The target is a saccharopine dehydrogenase related protein from Lentilactobacillus, and the sequence shown may be only one domain of it.

Target sequence: MKKLLILNQQSPVVTALLPLLAQNDEVAVSVFQGDLQSAADYGNAIKNVDWLLSALGPNDVDLVFEALFDAIDEVGPAIQHFIMLSYAGIDDELTAPMTFPKVANRSEFIKQQRYAAKLVDESEIPYSIIRMGTLTSANQSNYQLYNEGSQMPNGRVSAKNVARLVEMALVNHKLVNQSVGIIDEAK

Starting binder, a 91-residue minibinder: MPRRPARLFVKRREDGSFVANVAIAGLPSAEMEIVNSPPDLEDEGALQILEAESPDGRRYRFEARLRLPPSALNDGDATFYAKPVRRLDAD

Folding the sequences together gives this model.
Amino acid sequence: MKKLLILNQQSPVVTALLPLLAQNDEVAVSVFQGDLQSAADYGNAIKNVDWLLSALGPNDVDLVFEALFDAIDEVGPAIQHFIMLSYAGIDDELTAPMTFPKVANRSEFIKQQRYAAKLVDESEIPYSIIRMGTLTSANQSNYQLYNEGSQMPNGRVSAKNVARLVEMALVNHKLVNQSVGIIDEAK
Amino acid sequence: MPRRPARLFVKRREDGSFVANVAIAGLPSAEMEIVNSPPDLEDEGALQILEAESPDGRRYRFEARLRLPPSALNDGDATFYAKPVRRLDAD
């Protein structure tokens, strides 16, 4: 039985992910219910989890992760895989500009995301960073991945495709210590 | 008293003063003046004490470290993360 803790149940990706994981009786899912700014609340939640998924954002993920990683440092949990959902464009990899809904200052937002990703990378926890294109509710079944260091086009990605990637990464132990961009394939 | 993480985007003005857009976790961001010694915008990772004054005269003390220097995104702002955050009494 693998125990997954999810940060931010309200994400469209999480909405798509929960039915996929419900079909797997070897995975138990819980959603963090504490204060996102409280290291103590995180500390109580992370003691007995195998997997961690952050679907937090867009804003202030850096500050939330400061509290989260304080708790991780204090508790020393045996987390086997930490997946961070992030955004295409944080690594200056886009070949065309992309807008970020609900983001008032693009430069500040990119700094926030890059620092949050740096905390994940430096944590010594096996991780994946998923840099998403613009989320949609479309029913696209095909997607394309872009490795860290590669340019990628801006594009849209269905929440269902991100959820399929998250499930595959956790269940099949893939994308370990990688940052990948994801967009839906053109038809 | 719980300590809240904070982020400061610090830049130098043309007159040599320093201003920061300060976000304390769970609170709205605010522009503040850096009122103590000039911060070092090149010394990554070193602990620096930043004292900032909000427009309403409240003062805050940040135990901060530079994490992204001004050149990292070519926007001129240096990015500090601070722990702990304290509010100083106003004069």

Every structure and every effect described here is computed, from predicted complexes scored at the binding interface, and none of it has been measured.

The first step makes the mutation Y81T in strand 6 of the binder, and it is inferior to the starting design by the score. Y81 hydrogen-bonds to the target's D62 and lies against D62, E66 and Y115. T81 hydrogen-bonds to E66 instead and still touches E66 and Y115, but its contact with D62 is gone. Threonine keeps a hydroxyl but has no ring, so the likely loss is the broad aromatic surface. The starting sequence remains the working design.

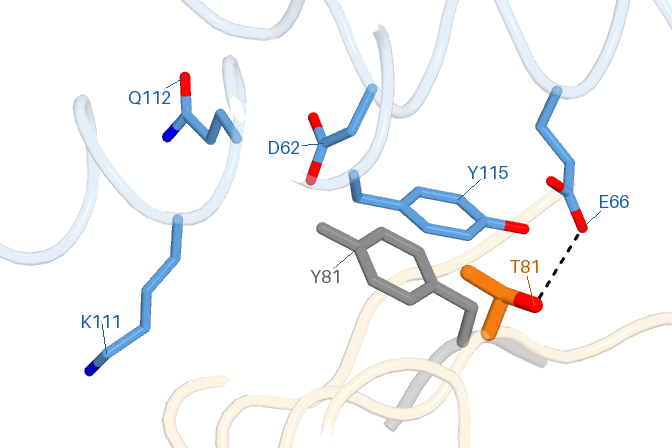
Y81T, with the old side chain in gray, the new one in orange and target residues D62, E66, K111, Q112 and Y115 in blue. In every panel, a dashed line is a polar contact in that particular model; the discussion ignores those that don't recur across predictions.

The next step returns to the same tyrosine with Y81Q. This mutation also underperforms in silico. Glutamine is polar and fairly long, yet the model does not place it reliably, so no particular contact can be credited to it. What is clearly missing is the aromatic ring that lay against D62, E66 and Y115 of the target. A flexible amide is probably a poor replacement for it. The working design is unchanged.

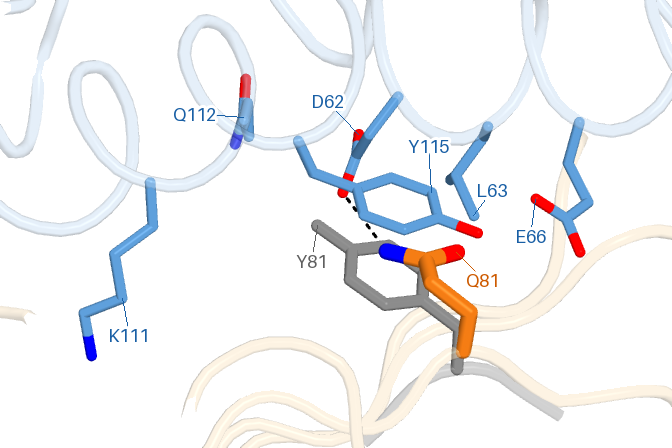
Y81Q, with target residues D62, L63, E66, K111, Q112 and Y115.

Two loop mutations come together in the following step, A25Q/D75W. The pair is predicted to weaken binding. Before the change, the binder's A25 sits against Q37 and L63 of the target, while D75 hydrogen-bonds to S107 and forms a salt bridge with K111. Neither new side chain settles into a dependable position. Tryptophan has no negative charge to offer K111, which may be part of the cost, but the step cannot say how much belongs to either mutation. Both are dropped.

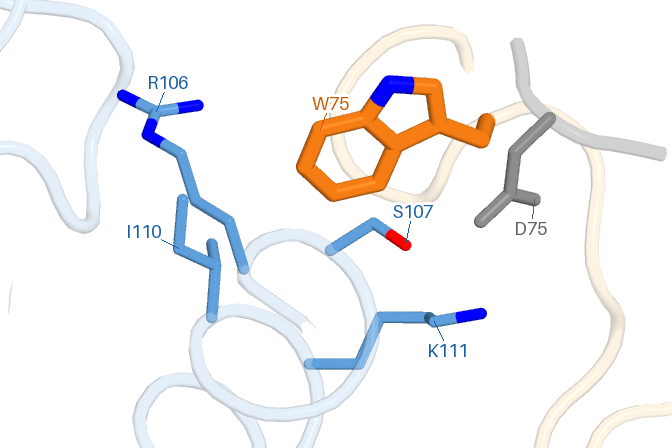
D75W, with target residues R106, S107, I110 and K111.

L73I exchanges one aliphatic loop residue for another of the same size but different branching. The predicted effect is neutral: the mutant scores about level with the working design, which stays in place. L73 rests on the target's I110, K111 and R114, whereas I73 keeps only the contact with R114. Losing those contacts without a clear penalty suggests that they contribute little to the score.

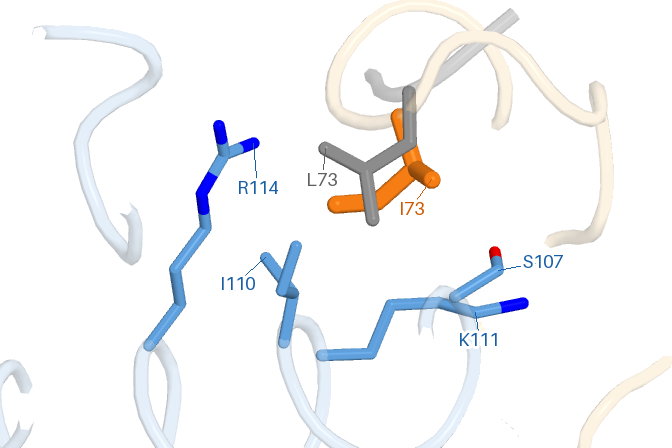
L73I, with target residues S107, I110, K111 and R114.

K83A, in strand 6, removes a long basic side chain, and the result is inferior by the score. K83 forms salt bridges with two acidic helix residues of the target, E66 and D70, and also hydrogen-bonds to the backbone of E66. A83 makes no lasting contact with the target. Alanine has neither the charge nor the reach to replace these interactions, which plausibly explains the loss. K83 is kept.

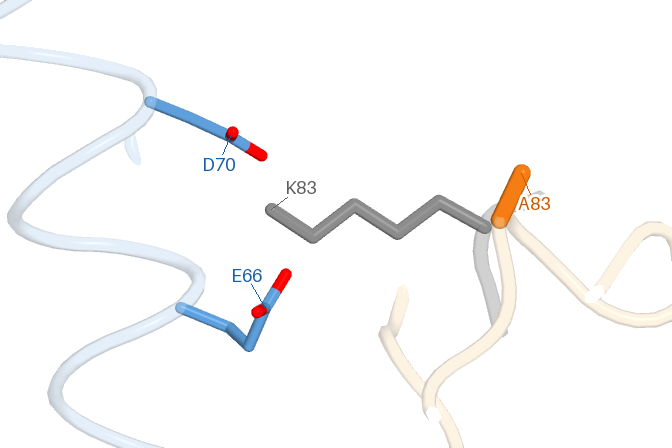
K83A, with target residues E66 and D70.

R7K, in strand 1, preserves the positive charge while changing the group that carries it. It falls far behind the working design in silico, a large predicted loss. R7 forms salt bridges with the target's D60 and D62 and packs against D62, L63 and Q112. The position of K7 is not predicted with confidence. Charge alone therefore seems insufficient here; arginine's wider, flat charged group is better suited than lysine's single amine to engaging two acids at once. R7 stays.

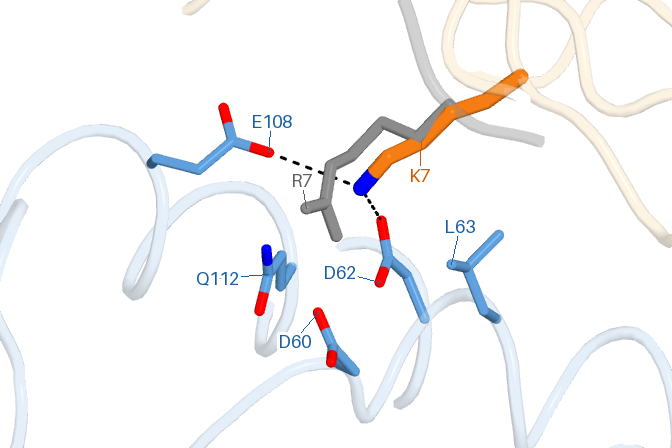
R7K, with target residues D60, D62, L63, E108 and Q112.

A6V/D75S pairs a strand 1 mutation with one in the loop before strand 6. Together they are predicted to weaken binding. Residue 6 only grazes the target's L63, as alanine or as valine. At position 75, the hydrogen bond to S107 and the salt bridge with K111 disappear, leaving S75 with a marginal contact to K111. Serine's lack of charge may matter, but R7, F9 and L73 also lose some packing, and the two mutations are not separated. Neither is carried forward.

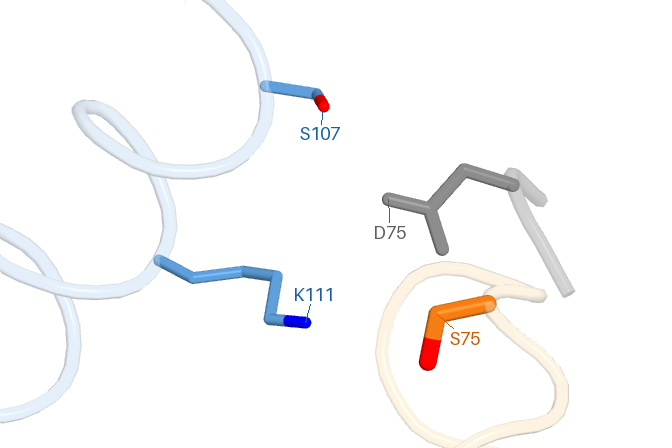
D75S, with target residues S107 and K111.

L73D puts an acid where the loop had a greasy side chain. By the score it is on a par with the working design, so it is not adopted. D73 makes only a glancing contact with the target's R114, in place of the leucine's packing on I110, K111 and R114. The binder's P5 also loses its contact with E66. Since neither isoleucine nor aspartate shifts the score appreciably, this position appears tolerant.

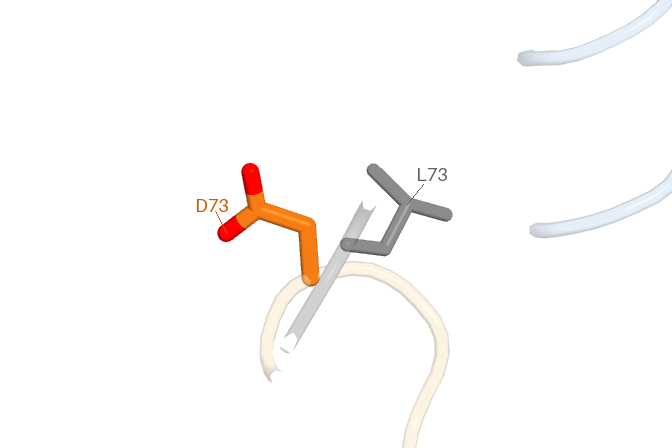
L73D, with the old binder laid onto the new pose; no target residue is close enough to be drawn.

P5R/N36D changes two loop residues at once. The double mutant outperforms its parent in silico and becomes the working design. P5 merely packs on the target's E66; R5 packs on E66 and A67 and forms a salt bridge with D70. Residue 36 has no lasting target contact before or after. Arginine's charge and length suit this acidic patch, a plausible source of the gain, though N36D has not been tested alone. The gain comes even though the salt bridge between the binder's D75 and K111 is absent from this model.

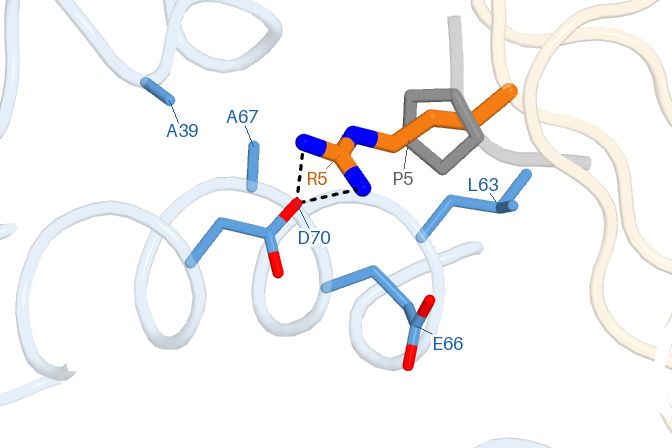
P5R, with target residues A39, L63, E66, A67 and D70.

P2R adds another positive charge near the start of the binder. The predicted effect is negligible, and the mutation is not kept. Neither P2 nor R2 makes a lasting contact with the target. Elsewhere, D75 regains its salt bridge with K111 while L73 loses its packing on D92 and R114, with no net change in the score. An added charge that reaches no partner has little obvious way to help.

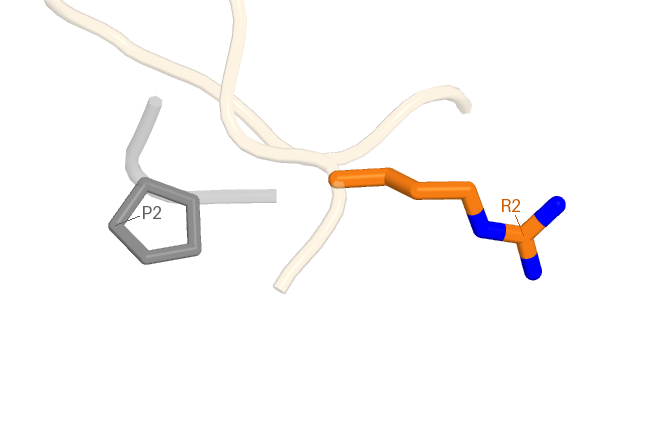
P2R, with the old binder laid onto the new pose; no target residue is close enough to be drawn.

F9R replaces an aromatic residue in strand 1 with a basic one. The mutant is superior by the score and becomes the working design. F9 packs on the target's E108 and K111; R9 still packs on K111 but now forms a salt bridge with E108. R7 gains a salt bridge with E108 as well, and D75 again pairs with K111, although N21 gives up its hydrogen bond to E108. Matching an acid with a positive charge is the likeliest benefit.

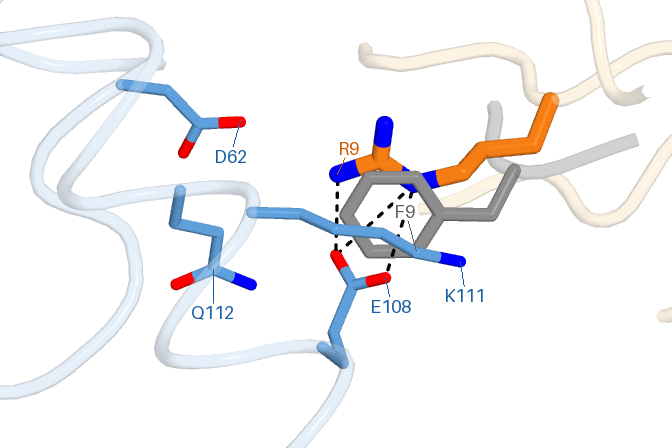
F9R, with target residues D62, E108, K111 and Q112.

Y81L brings a purely aliphatic side chain to the strand 6 position. It is predicted to weaken binding relative to the working design. There, Y81 hydrogen-bonds to the target's D62 and packs on D62, L63, E66 and Y115; L81 reaches only E66 and Y115. Leucine is hydrophobic but not aromatic, so greasiness alone does not seem to be enough. Y81 is retained.

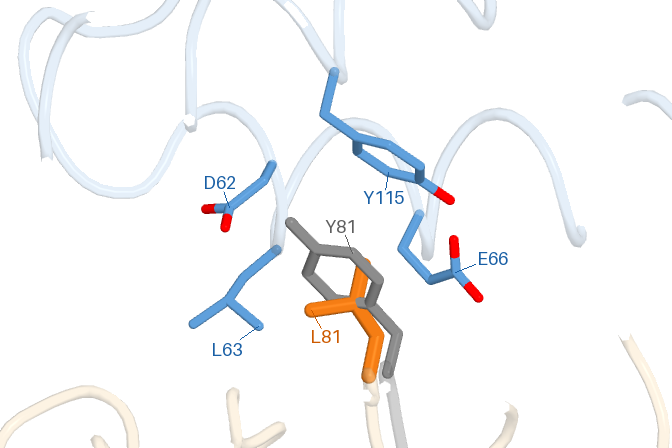
Y81L, with target residues D62, L63, E66 and Y115.

Y81F keeps the ring and removes only the hydroxyl. The two designs are nearly indistinguishable by the score, and the tyrosine stays. F81 loses the hydrogen bond to the target's D62 but packs on the same four residues, D62, L63, E66 and Y115. Set beside the threonine, glutamine and leucine variants, this suggests that the ring matters more than the hydrogen bond.

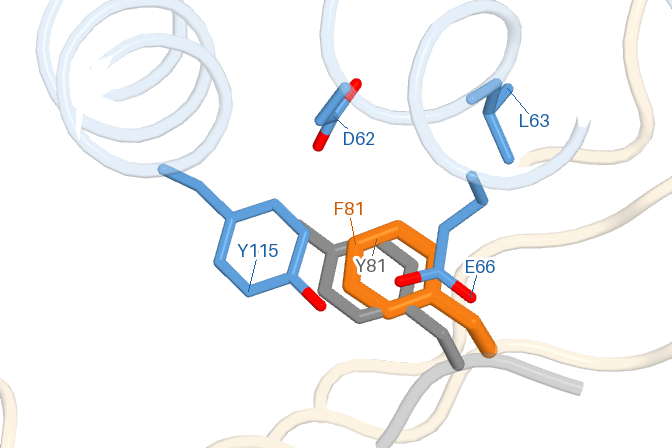
Y81F, with target residues D62, L63, E66 and Y115.

P84N lies farther along strand 6, next to K83. The predicted effect is positive, and N84 enters the working design. Yet neither proline nor asparagine has a lasting contact with the target, and no other contact changes notably. The contacts do not explain this improvement.

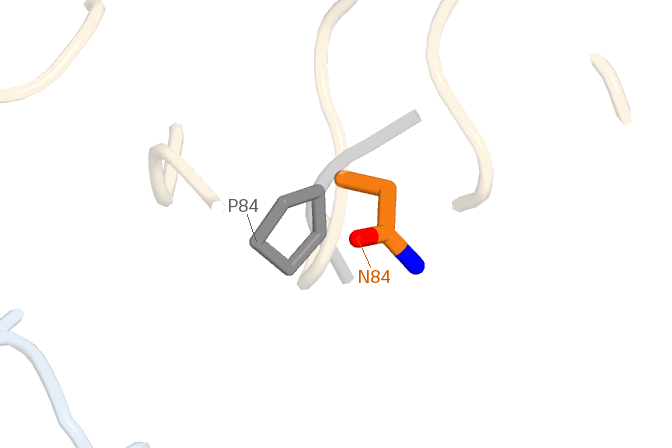
P84N; no target residue is close enough to be drawn.

R5S tests the arginine now present in the first loop. It underperforms the working design in silico and is rejected. R5 forms a salt bridge with the target's D70, packs on A67 and hydrogen-bonds to the backbone of Q37. S5 only brushes Q37 and L63. Serine is too short and carries no charge for D70, which likely accounts for the drop. The result supports a real role for R5 in the model, while leaving the share of N36D unknown.

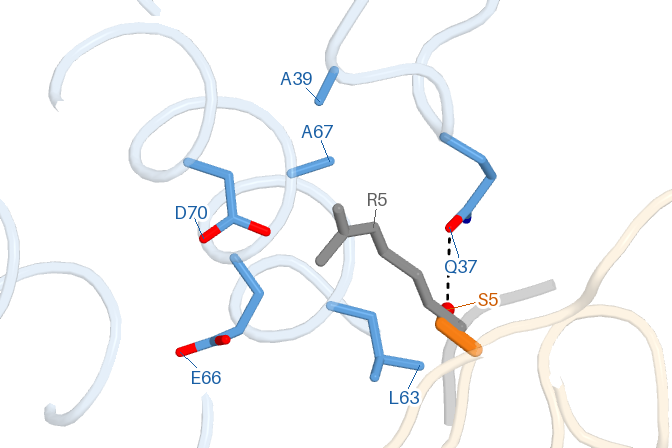
R5S, with target residues Q37, A39, L63, E66, A67 and D70.

The best design overall carries P5R, N36D, F9R and P84N, and is predicted to be far superior to the starting binder.

Final binder: MPRRRARLRVKRREDGSFVANVAIAGLPSAEMEIVDSPPDLEDEGALQILEAESPDGRRYRFEARLRLPPSALNDGDATFYAKNVRRLDAD

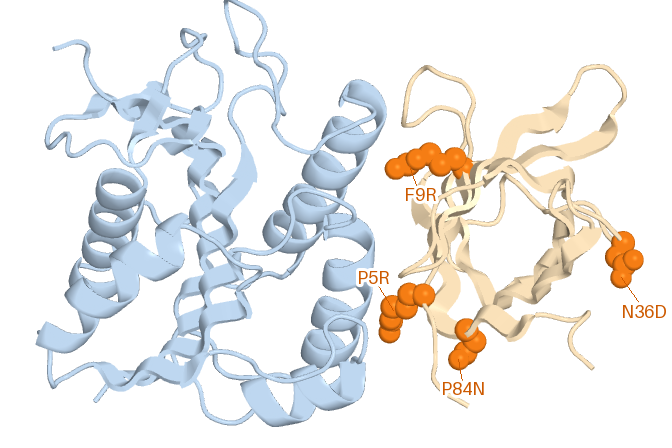
The whole final complex, with the target in pale blue, the binder in pale orange and the side chains that differ from the start as orange spheres.

The predictions favor a binder that meets this target's acidic surface with well-placed positive charges around one aromatic anchor. Position 7 calls for arginine, which pairs with D60, D62 and E108 in the final model; lysine is a poor substitute despite its charge. Arginine is also favored at position 9, facing E108, and at position 5, facing D70. Position 83 benefits from a basic side chain near D70, and alanine there is best avoided.

Position 81 wants an aromatic ring against D62, L63, E66 and Y115. Tyrosine and phenylalanine serve about equally well, while threonine, glutamine and leucine all fall short.

Other lessons are less certain. An acid at position 75 can pair with K111, but its replacements were tried only alongside other mutations, and one improvement arose while that salt bridge was absent. Keeping alanine at position 25 is prudent rather than proven. Position 73 tolerates leucine, isoleucine or aspartate, and arginine at position 2 brings no gain. Asparagine at position 84 is favored for reasons the contacts do not reveal, and the value of aspartate at position 36 remains unresolved.